# An antibody Fv against a DUF1292 domain-containing protein

The starting design is an antibody Fv lying against a largely helical surface of its target, a DUF1292 domain-containing protein from unclassified Bacillota. Every structure and binding outcome here is computed, and none is measured.

Target: MDTIVLDDGIEYAIVREDVINGTEYTLFANVNDNSKICFRKTVIEDGEEYYIGLDSDKEFDLVSAHFTKSLLKEIDK

Starting design: VH: QVQLVETGGGLVQPGGSLRLSCEASEITLSNSYLTWVRQAPGKGLEWVSLIDPADRTSLSDSLKGRFTVSRDNSKNTMNLEMNSLRAGDTAVYYCARLWNLLNLGIVVWGQGTTVTVSS VL: AIQLTQSPSSLSASVGDRVTITCQATHDEYSFFNWYQQKPGKAPKLLIYDADHLQTGVPSRFSGSGFGTTFTFTISSLQPEDIATYFCHQLYVRTSIFGPGTKVEIK

Here is the predicted structure of the unmutated complex.
Amino acid sequence: MDTIVLDDGIEYAIVREDVINGTEYTLFANVNDNSKICFRKTVIEDGEEYYIGLDSDKEFDLVSAHFTKSLLKEIDK
Amino acid sequence: QVQLVETGGGLVQPGGSLRLSCEASEITLSNSYLTWVRQAPGKGLEWVSLIDPADRTSLSDSLKGRFTVSRDNSKNTMNLEMNSLRAGDTAVYYCARLWNLLNLGIVVWGQGTTVTVSS
Amino acid sequence: AIQLTQSPSSLSASVGDRVTITCQATHDEYSFFNWYQQKPGKAPKLLIYDADHLQTGVPSRFSGSGFGTTFTFTISSLQPEDIATYFCHQLYVRTSIFGPGTKVEIK
């Protein structure tokens, strides 16, 4: 099980990863309380990868819908 | 067995308030799309409110300012606070869990609780 | 409140007939389009989710299709127990909209 400590100091499990319009997004769940989730996106600055927060509620809505539809495709197949 | 049970319905006078509760068994309500839907006697389904997996809420435009929706993960419940009730709010109120971001599941509807607003 | 466009409002058909109901959605991206069955005095029952996915336990005579803003629900061979009102439903982000319903009866 892959885990990481994010910039809020909390340890999260990596639940799912996907690429949407060329940007990599990761869904995280708090290892101590899976009811607490968050998304991050990967950016590259000076050759280094960083997880940063989503820019807006609209970005969250797009990412949330995409991950839900991706999960549906897995069940359907 | 997975169930949703609504409580808190009843007879209330116009201008009154009620608090409806939707309690889940054998599933958690966290990380889910949750909704309240109502149906007036002899009418179709009307959306009332929704909570998304990130606990963001929305309400039908006509109900904003009078109704509030929330999720209480410690009690595994969703609640609907209804204020300034009118005759037009008379309906059966259903709660439903649609699906979950971490994993899908069976969509579940409760059996409904009846709210009657009458002088 | 705005409702989806749903047609027909009612229909009457014989056992074994193919029945088709159509809805027009308000959005085509980042939305989930669903179909519900409701019998008198009962809670709605989900039949089809995300346009064409059959919910577990739902008979295979029920199907859905569509993309963009036009969605179709089909009962391939109508059965007596299918007498009900059918609603289309669109979940777009945090907004939910239902169609007015189609009442299906047996001749």
């Amino acid at each position: 099980m892959d885990t990481i400590v994010l910039d809020d100091g909390i340890e999260y499990a990596i639940v799912r990863e996907d690429v949407i319009n060329g940007t990599e997004y990761t869904l995280f769940a708090n290892v101590n309380d899976n009811s607490k989730i968050c998304f991050r996106k990967t950016v590259i600055e000076d050759g280094e990868e960083y997880y940063i927060g989503l820019d807006s509620d609209k970005e969250f809505d797009l990412v949330s819908a995409h991950f839900t539809k991706s999960l549906l495709k897995e069940i359907d197949k | 067995q997975v169930q949703l049970v609504e409580t808190g319905g009843g007879l209330v006078q116009p201008g009154g308030s009620l608090r409806l509760s939707c309690e889940a068994s054998e599933i958690t309500l966290s990380n889910s799309y949750l909704t309240w839907v109502r149906q007036a006697p002899g009418k179709g389904l009307e959306w009332v409110s929704l909570i998304d997996p990130a606990d963001r809420t929305s309400l039908s435009d006509s109900l904003k300012g009078r109704f509030t929706v929330s999720r209480d993960n410690s009690k595994n419940t969703m609640n609907l606070e209804m204020n300034s009730l009118r005759a037009g709010d008379t309906a059966v109120y259903y709660c439903a869990r649609l699906w979950n971001l971490l994993n899908l599941g069976i969509v579940v509807w409760g059996q409904g609780t009846t709210v009657t607003v009458s002088s | 409140a705005i409702q989806l466009t749903q047609s027909p409002s009612s229909l009457s058909a014989s056992v074994g007939d193919r029945v088709t109901i159509t809805c027009q959605a308000t959005h085509d991206e980042y939305s989930f389009f669903n179909w519900y069955q409701q019998k008198p005095g009962k809670a709605p029952k989900l039949l089809i989710y995300d346009a064409d996915h059959l919910q577990t336990g739902v008979p295979s005579r029920f199907s859905g299709s569509g993309f963009g803003t036009t969605f179709t629900f089909t009962i391939s061979s109508l059965q007596p127990e299918d007498i009900a009102t059918y609603f289309c439903h669109q979940l777009y982000v945090r907004t939910s909209i239902f169609g007015p319903g189609t009442k299906v009866e047996i001749k």

Binder residues carry H: (heavy chain) or L: (light chain), and target residues have no prefix. Numbering is sequential along each chain.

The heavy chain's third loop covers hydrophobic target residues including Ile37, Phe39 and Leu71. H:Tyr33 and L:Phe32 meet the middle of the helix, while both chains approach the acidic Asp61. Each trial mutates the parent, the best design so far.

## The two ends of the helix

Q: Trial 1 changes L:valine 93 to proline. The valine rests against Asp61. What happens to binding?

A: Predicted binding goes up, and the mutation is kept. Proline still meets Asp61 and may steady the loop. Elsewhere, H:Tyr33 reaches Thr68 and H:Leu101 reaches Leu27 and Phe67, although L:Arg94 loses its salt bridge to Asp61.

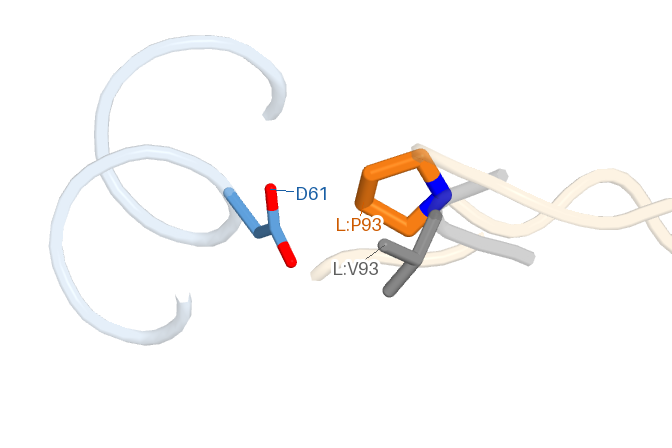
L:valine 93 to proline beside Asp61, with the old side chain gray, the new one orange and the target blue. In every panel, a dashed line is a polar contact in that particular model; some don't hold up in repeat predictions, and the text doesn't count them.

Q: Trial 2 changes H:leucine 104 to proline. The leucine touches Leu71, Leu72 and Ile75. How is affinity affected?

A: Computed affinity increases, and this becomes the parent. Proline covers the same hydrophobic patch, so the benefit may come from its more restricted backbone.

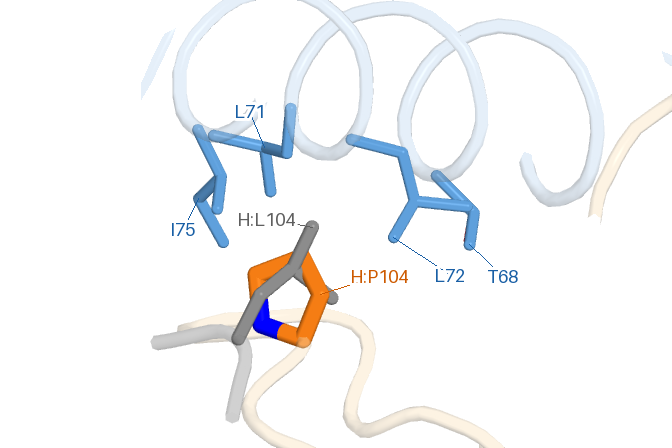
H:leucine 104 to proline, with Leu71, Leu72 and Ile75.

## The middle of the helix

Q: Trial 3 changes H:tyrosine 33 to arginine. The tyrosine lies against Thr68. Does this strengthen the binder's hold?

A: No, predicted binding gets weaker, and the parent stays. Arginine only grazes Ser64. A flexible, charged chain seems a poor substitute for the ring's broad packing surface.

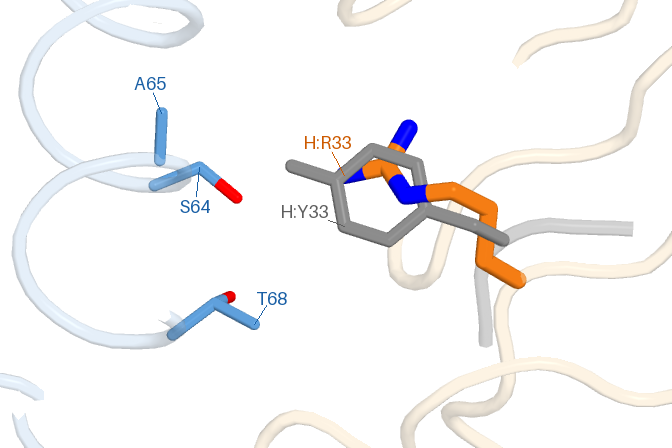
H:tyrosine 33 to arginine, with Ser64, Ala65 and Thr68.

Q: Trial 4 changes H:tyrosine 33 to asparagine, at the same contact with Thr68. What happens to binding?

A: It is expected to fall sharply, so tyrosine remains. Asparagine finds no lasting contact, probably because it is too short. H:Ala54 also leaves Phe60, and H:Arg56 loses its salt bridge to Asp61.

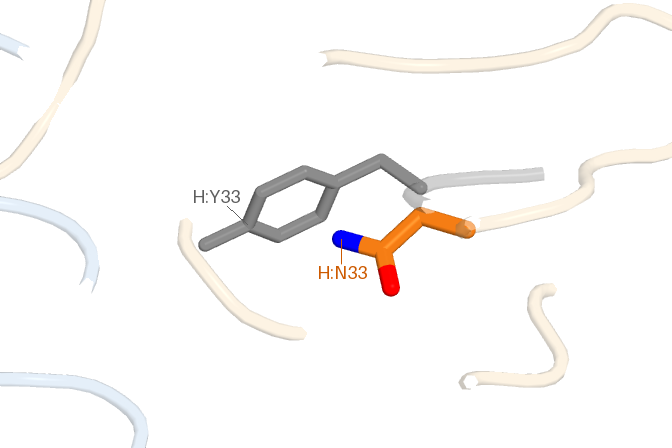
H:tyrosine 33 to asparagine, with the old binder laid onto the new pose and no target residue near enough to draw.

Q: Trial 5 changes L:phenylalanine 32 to asparagine. The ring spans Ala65, Thr68, Lys69 and Leu72. What is the effect on affinity?

A: Modelled affinity decreases greatly, and the mutation is dropped. Asparagine retains only Lys69, suggesting that a small polar group cannot cover successive helical turns as the ring does.

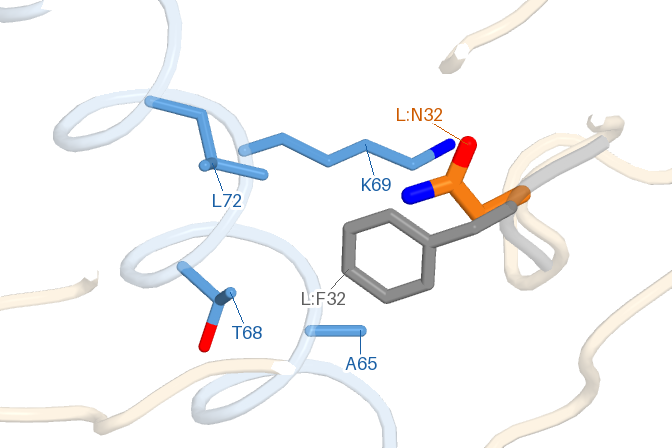
L:phenylalanine 32 to asparagine, with Ala65, Thr68, Lys69 and Leu72.

## The acidic patch and the strands

Q: Trial 6 changes H:aspartate 52 to asparagine. The aspartate sits close to Asp61. Does the binder hold more tightly?

A: Yes, predicted binding strengthens, and the mutation is carried forward. Asparagine hydrogen-bonds to Asp61. Replacing like-charge repulsion with this bond plausibly outweighs what H:Arg56 loses: its Asp61 salt bridge and its Phe60 contact.

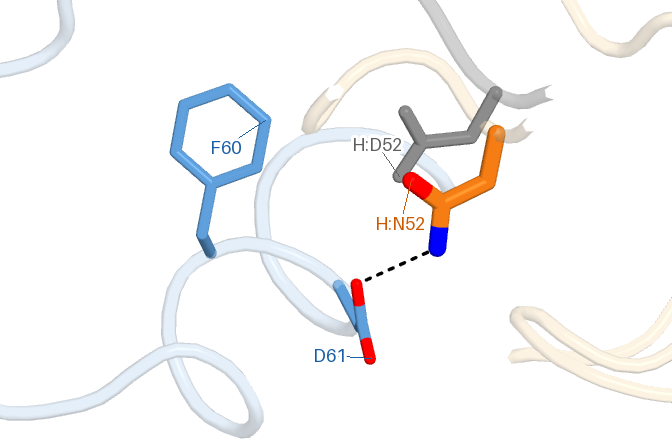
H:aspartate 52 to asparagine, with Phe60 and Asp61.

Q: Trial 7 changes H:leucine 102 to proline. The leucine meets the strand residues Leu27 and Ile37. What happens to binding?

A: It is predicted to stay about level, so the parent stands. Proline keeps Ile37 and trades Leu27 for Val15 and Asn34, while H:Leu101 exchanges Phe39 for Thr68. Gains and losses may cancel.

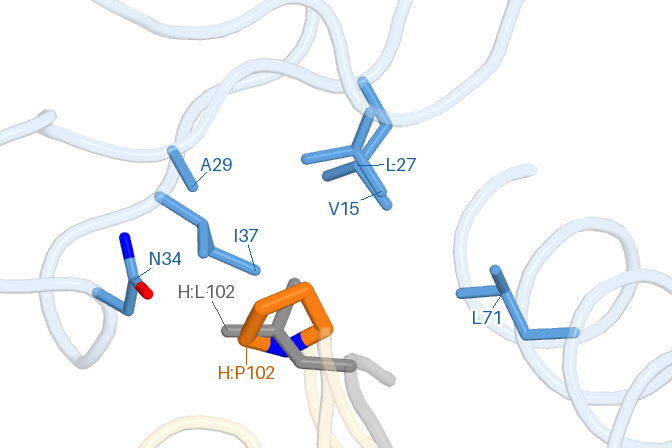
H:leucine 102 to proline, with Val15, Leu27, Asn34 and Ile37.

Q: Trial 8 changes L:arginine 94 to lysine. In this parent, the arginine again forms a salt bridge with Asp61. How does affinity respond?

A: Computed affinity decreases, and arginine stays. Lysine scarcely reaches Asp61, which pairs with H:Arg56 instead. Since the charge is unchanged, arginine's length and forked tip probably matter.

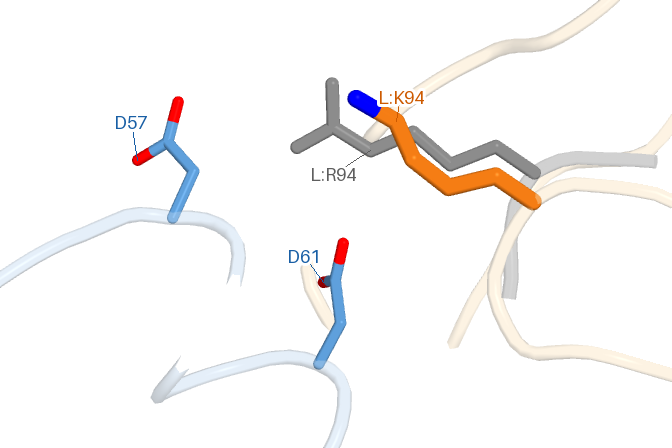
L:arginine 94 to lysine, with Asp57 and Asp61.

Q: Trial 9 changes H:alanine 54 to glycine. The alanine's methyl group rests on Phe60. Does this strengthen binding?

A: Yes, modelled binding is stronger, and glycine joins the parent. It only brushes Phe60, and no new contact explains the gain. Less crowding or greater backbone freedom could be responsible.

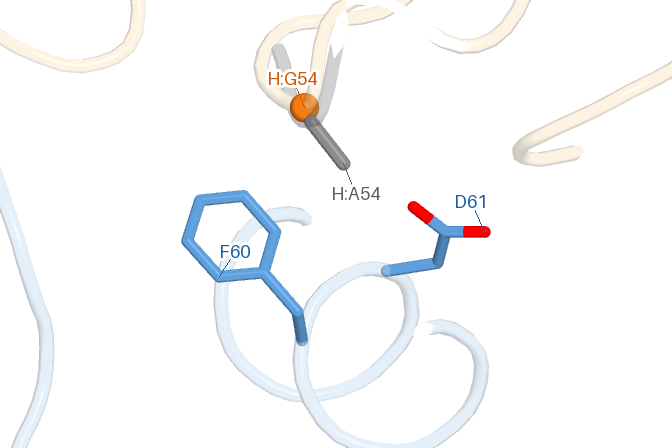
H:alanine 54 to glycine, with Phe60 and Asp61.

## Around Ser64 and Thr68

Q: Trial 10 changes H:tyrosine 33 to arginine in the updated parent, where the ring still meets Thr68. What happens to binding now?

A: Predicted binding drops steeply, and the mutation is discarded. The complex cannot be placed reliably, so no new contacts can be described. Losing the ring is again a plausible cause.

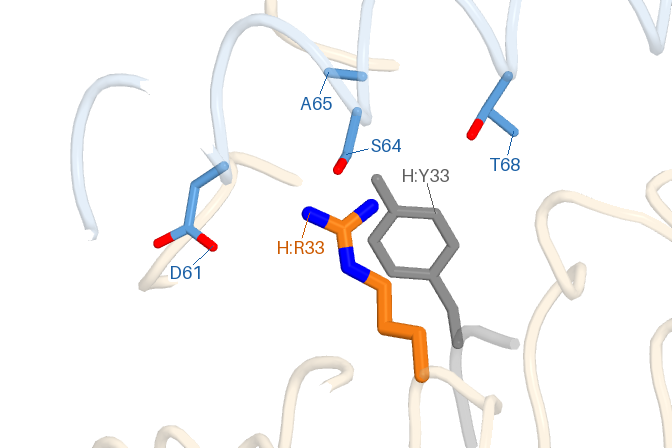
H:tyrosine 33 to arginine, with Asp61, Ser64, Ala65 and Thr68.

Q: Trial 11 changes H:proline 53 to leucine. The proline lightly contacts Phe60 and Ser64. How is affinity affected?

A: Expected affinity decreases, so proline is retained. Leucine settles against Ser64, but H:Leu101 loses that residue and H:Leu102 loses Leu27. The added bulk may disturb their fit, or the loop may need proline's rigidity.

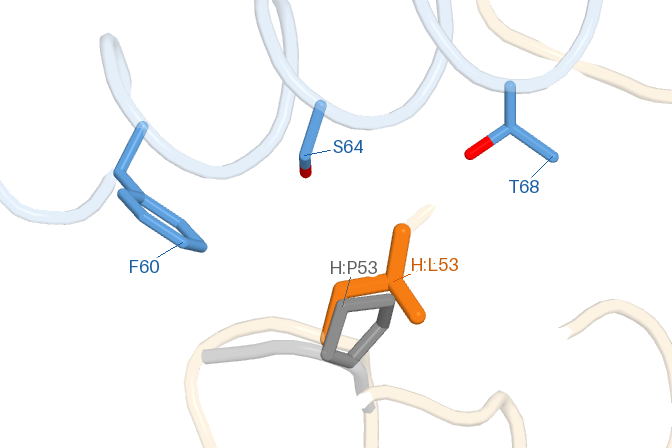
H:proline 53 to leucine, with Phe60, Ser64 and Thr68.

## The edge near Asp76

Q: Trial 12 changes L:leucine 54 to arginine. The leucine just reaches Asp76. Does this tighten the hold?

A: No, predicted binding stays roughly where it was, and the parent is unchanged. Arginine makes no stable target contact and may simply face solvent.

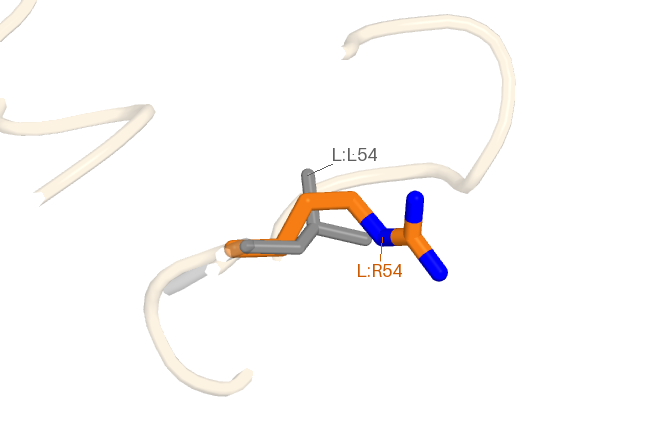
L:leucine 54 to arginine, with no target residue near enough to draw.

Q: Trial 13 changes L:threonine 56 to arginine. The threonine also skims Asp76. What happens to binding?

A: Modelled binding hardly moves, and threonine stays. This arginine also finds no steady partner. Placing a positive charge near this acid is apparently not enough to form a salt bridge.

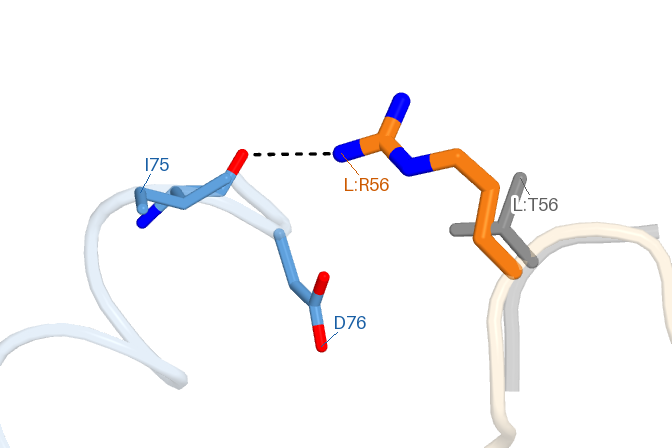
L:threonine 56 to arginine, with Ile75 and Asp76.

## Along the helix from Phe60 to Lys69

Q: Trial 14 changes H:glycine 54 to leucine. The glycine makes only faint contact with Phe60. What is the effect on affinity?

A: Computed affinity decreases, so glycine remains. Leucine presses against Phe60 and Ser64, and Asp57 loses its packing with H:Arg56 while gaining a salt bridge to L:Arg94. As glycine outperforms both alanine and leucine, this position seems to favor minimal bulk or a flexible backbone.

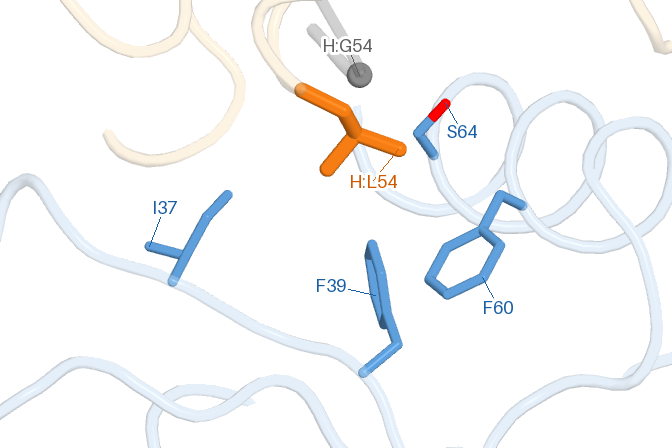
H:glycine 54 to leucine, with Ile37, Phe39, Phe60 and Ser64.

Q: Trial 15 changes L:phenylalanine 32 to glycine. The ring now lies on Thr68 and Lys69. Does this strengthen binding?

A: No, predicted binding is far weaker, and phenylalanine stays. No dependable bound arrangement emerges. As with asparagine, removing the ring probably takes away a central support.

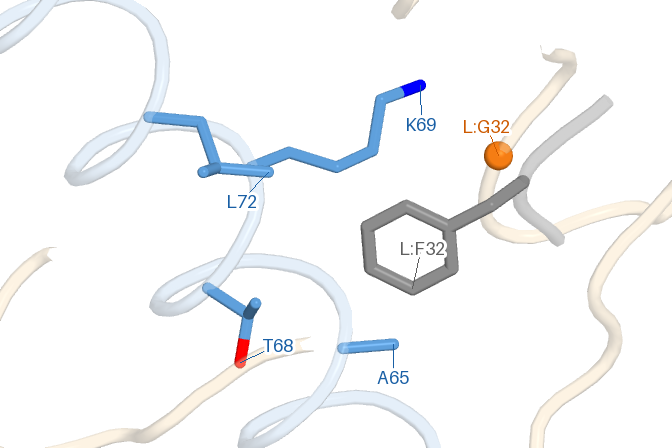
L:phenylalanine 32 to glycine, with Ala65, Thr68, Lys69 and Leu72.

Q: Trial 16 changes H:tyrosine 33 to valine. The tyrosine sits against Thr68. What happens to binding?

A: It is predicted to go down greatly, and the parent stands. Valine has no persistent target contact, H:Asn52 loses its hydrogen bond to Asp61, and H:Leu101 leaves Ile37. Hydrophobicity without the ring's reach appears insufficient.

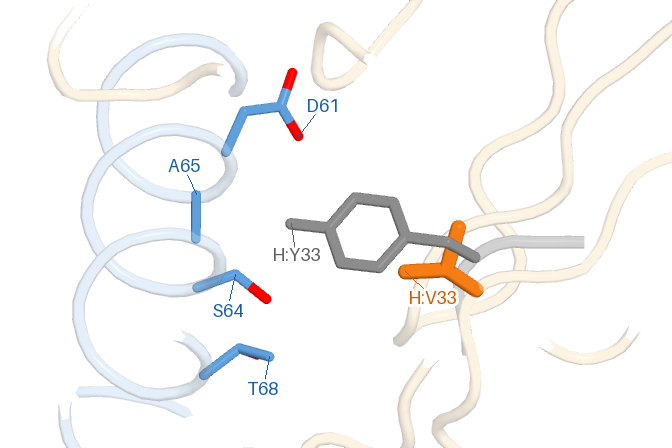
H:tyrosine 33 to valine, with Asp61, Ser64, Ala65 and Thr68.

## The whole interface

The best design combines L:valine 93 to proline, H:leucine 104 to proline, H:aspartate 52 to asparagine and H:alanine 54 to glycine. Its interface is modelled with confidence, and its predicted binding is far better than the starting design's.

Final design: VH: QVQLVETGGGLVQPGGSLRLSCEASEITLSNSYLTWVRQAPGKGLEWVSLINPGDRTSLSDSLKGRFTVSRDNSKNTMNLEMNSLRAGDTAVYYCARLWNLLNPGIVVWGQGTTVTVSS VL: AIQLTQSPSSLSASVGDRVTITCQATHDEYSFFNWYQQKPGKAPKLLIYDADHLQTGVPSRFSGSGFGTTFTFTISSLQPEDIATYFCHQLYPRTSIFGPGTKVEIK

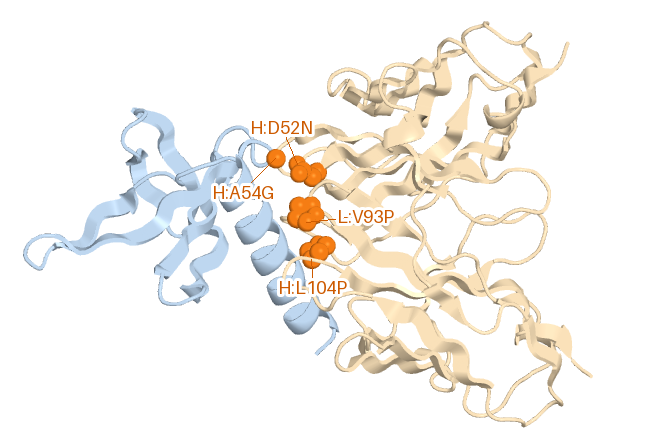
The final complex, with the target pale blue, the binder pale orange and the side chains that differ from the start as orange spheres.

The predictions favor aromatic rings at the middle of the helix: H:Tyr33 on Thr68, and L:Phe32 on Thr68 and Lys69. In the best design, H:Trp99 also meets Thr68, L:Asp50 pairs with Lys69, and H:Leu101 and H:Leu102 cover the hydrophobic strands. Proline is preferred at H:104, against Leu71, Leu72 and Ile75, and at L:93. Asp61 is best served by a neutral hydrogen-bond donor at H:52 and arginine at L:94, while the loop beside Phe60 does best with H:Pro53 and H:Gly54.

The predictions argue against removing the ring at H:33 or L:32, facing Asp61 with another acid, swapping L:Arg94 for lysine, or adding bulk at H:53 and H:54. Arginine at L:54 or L:56, near Asp76, brings no expected benefit.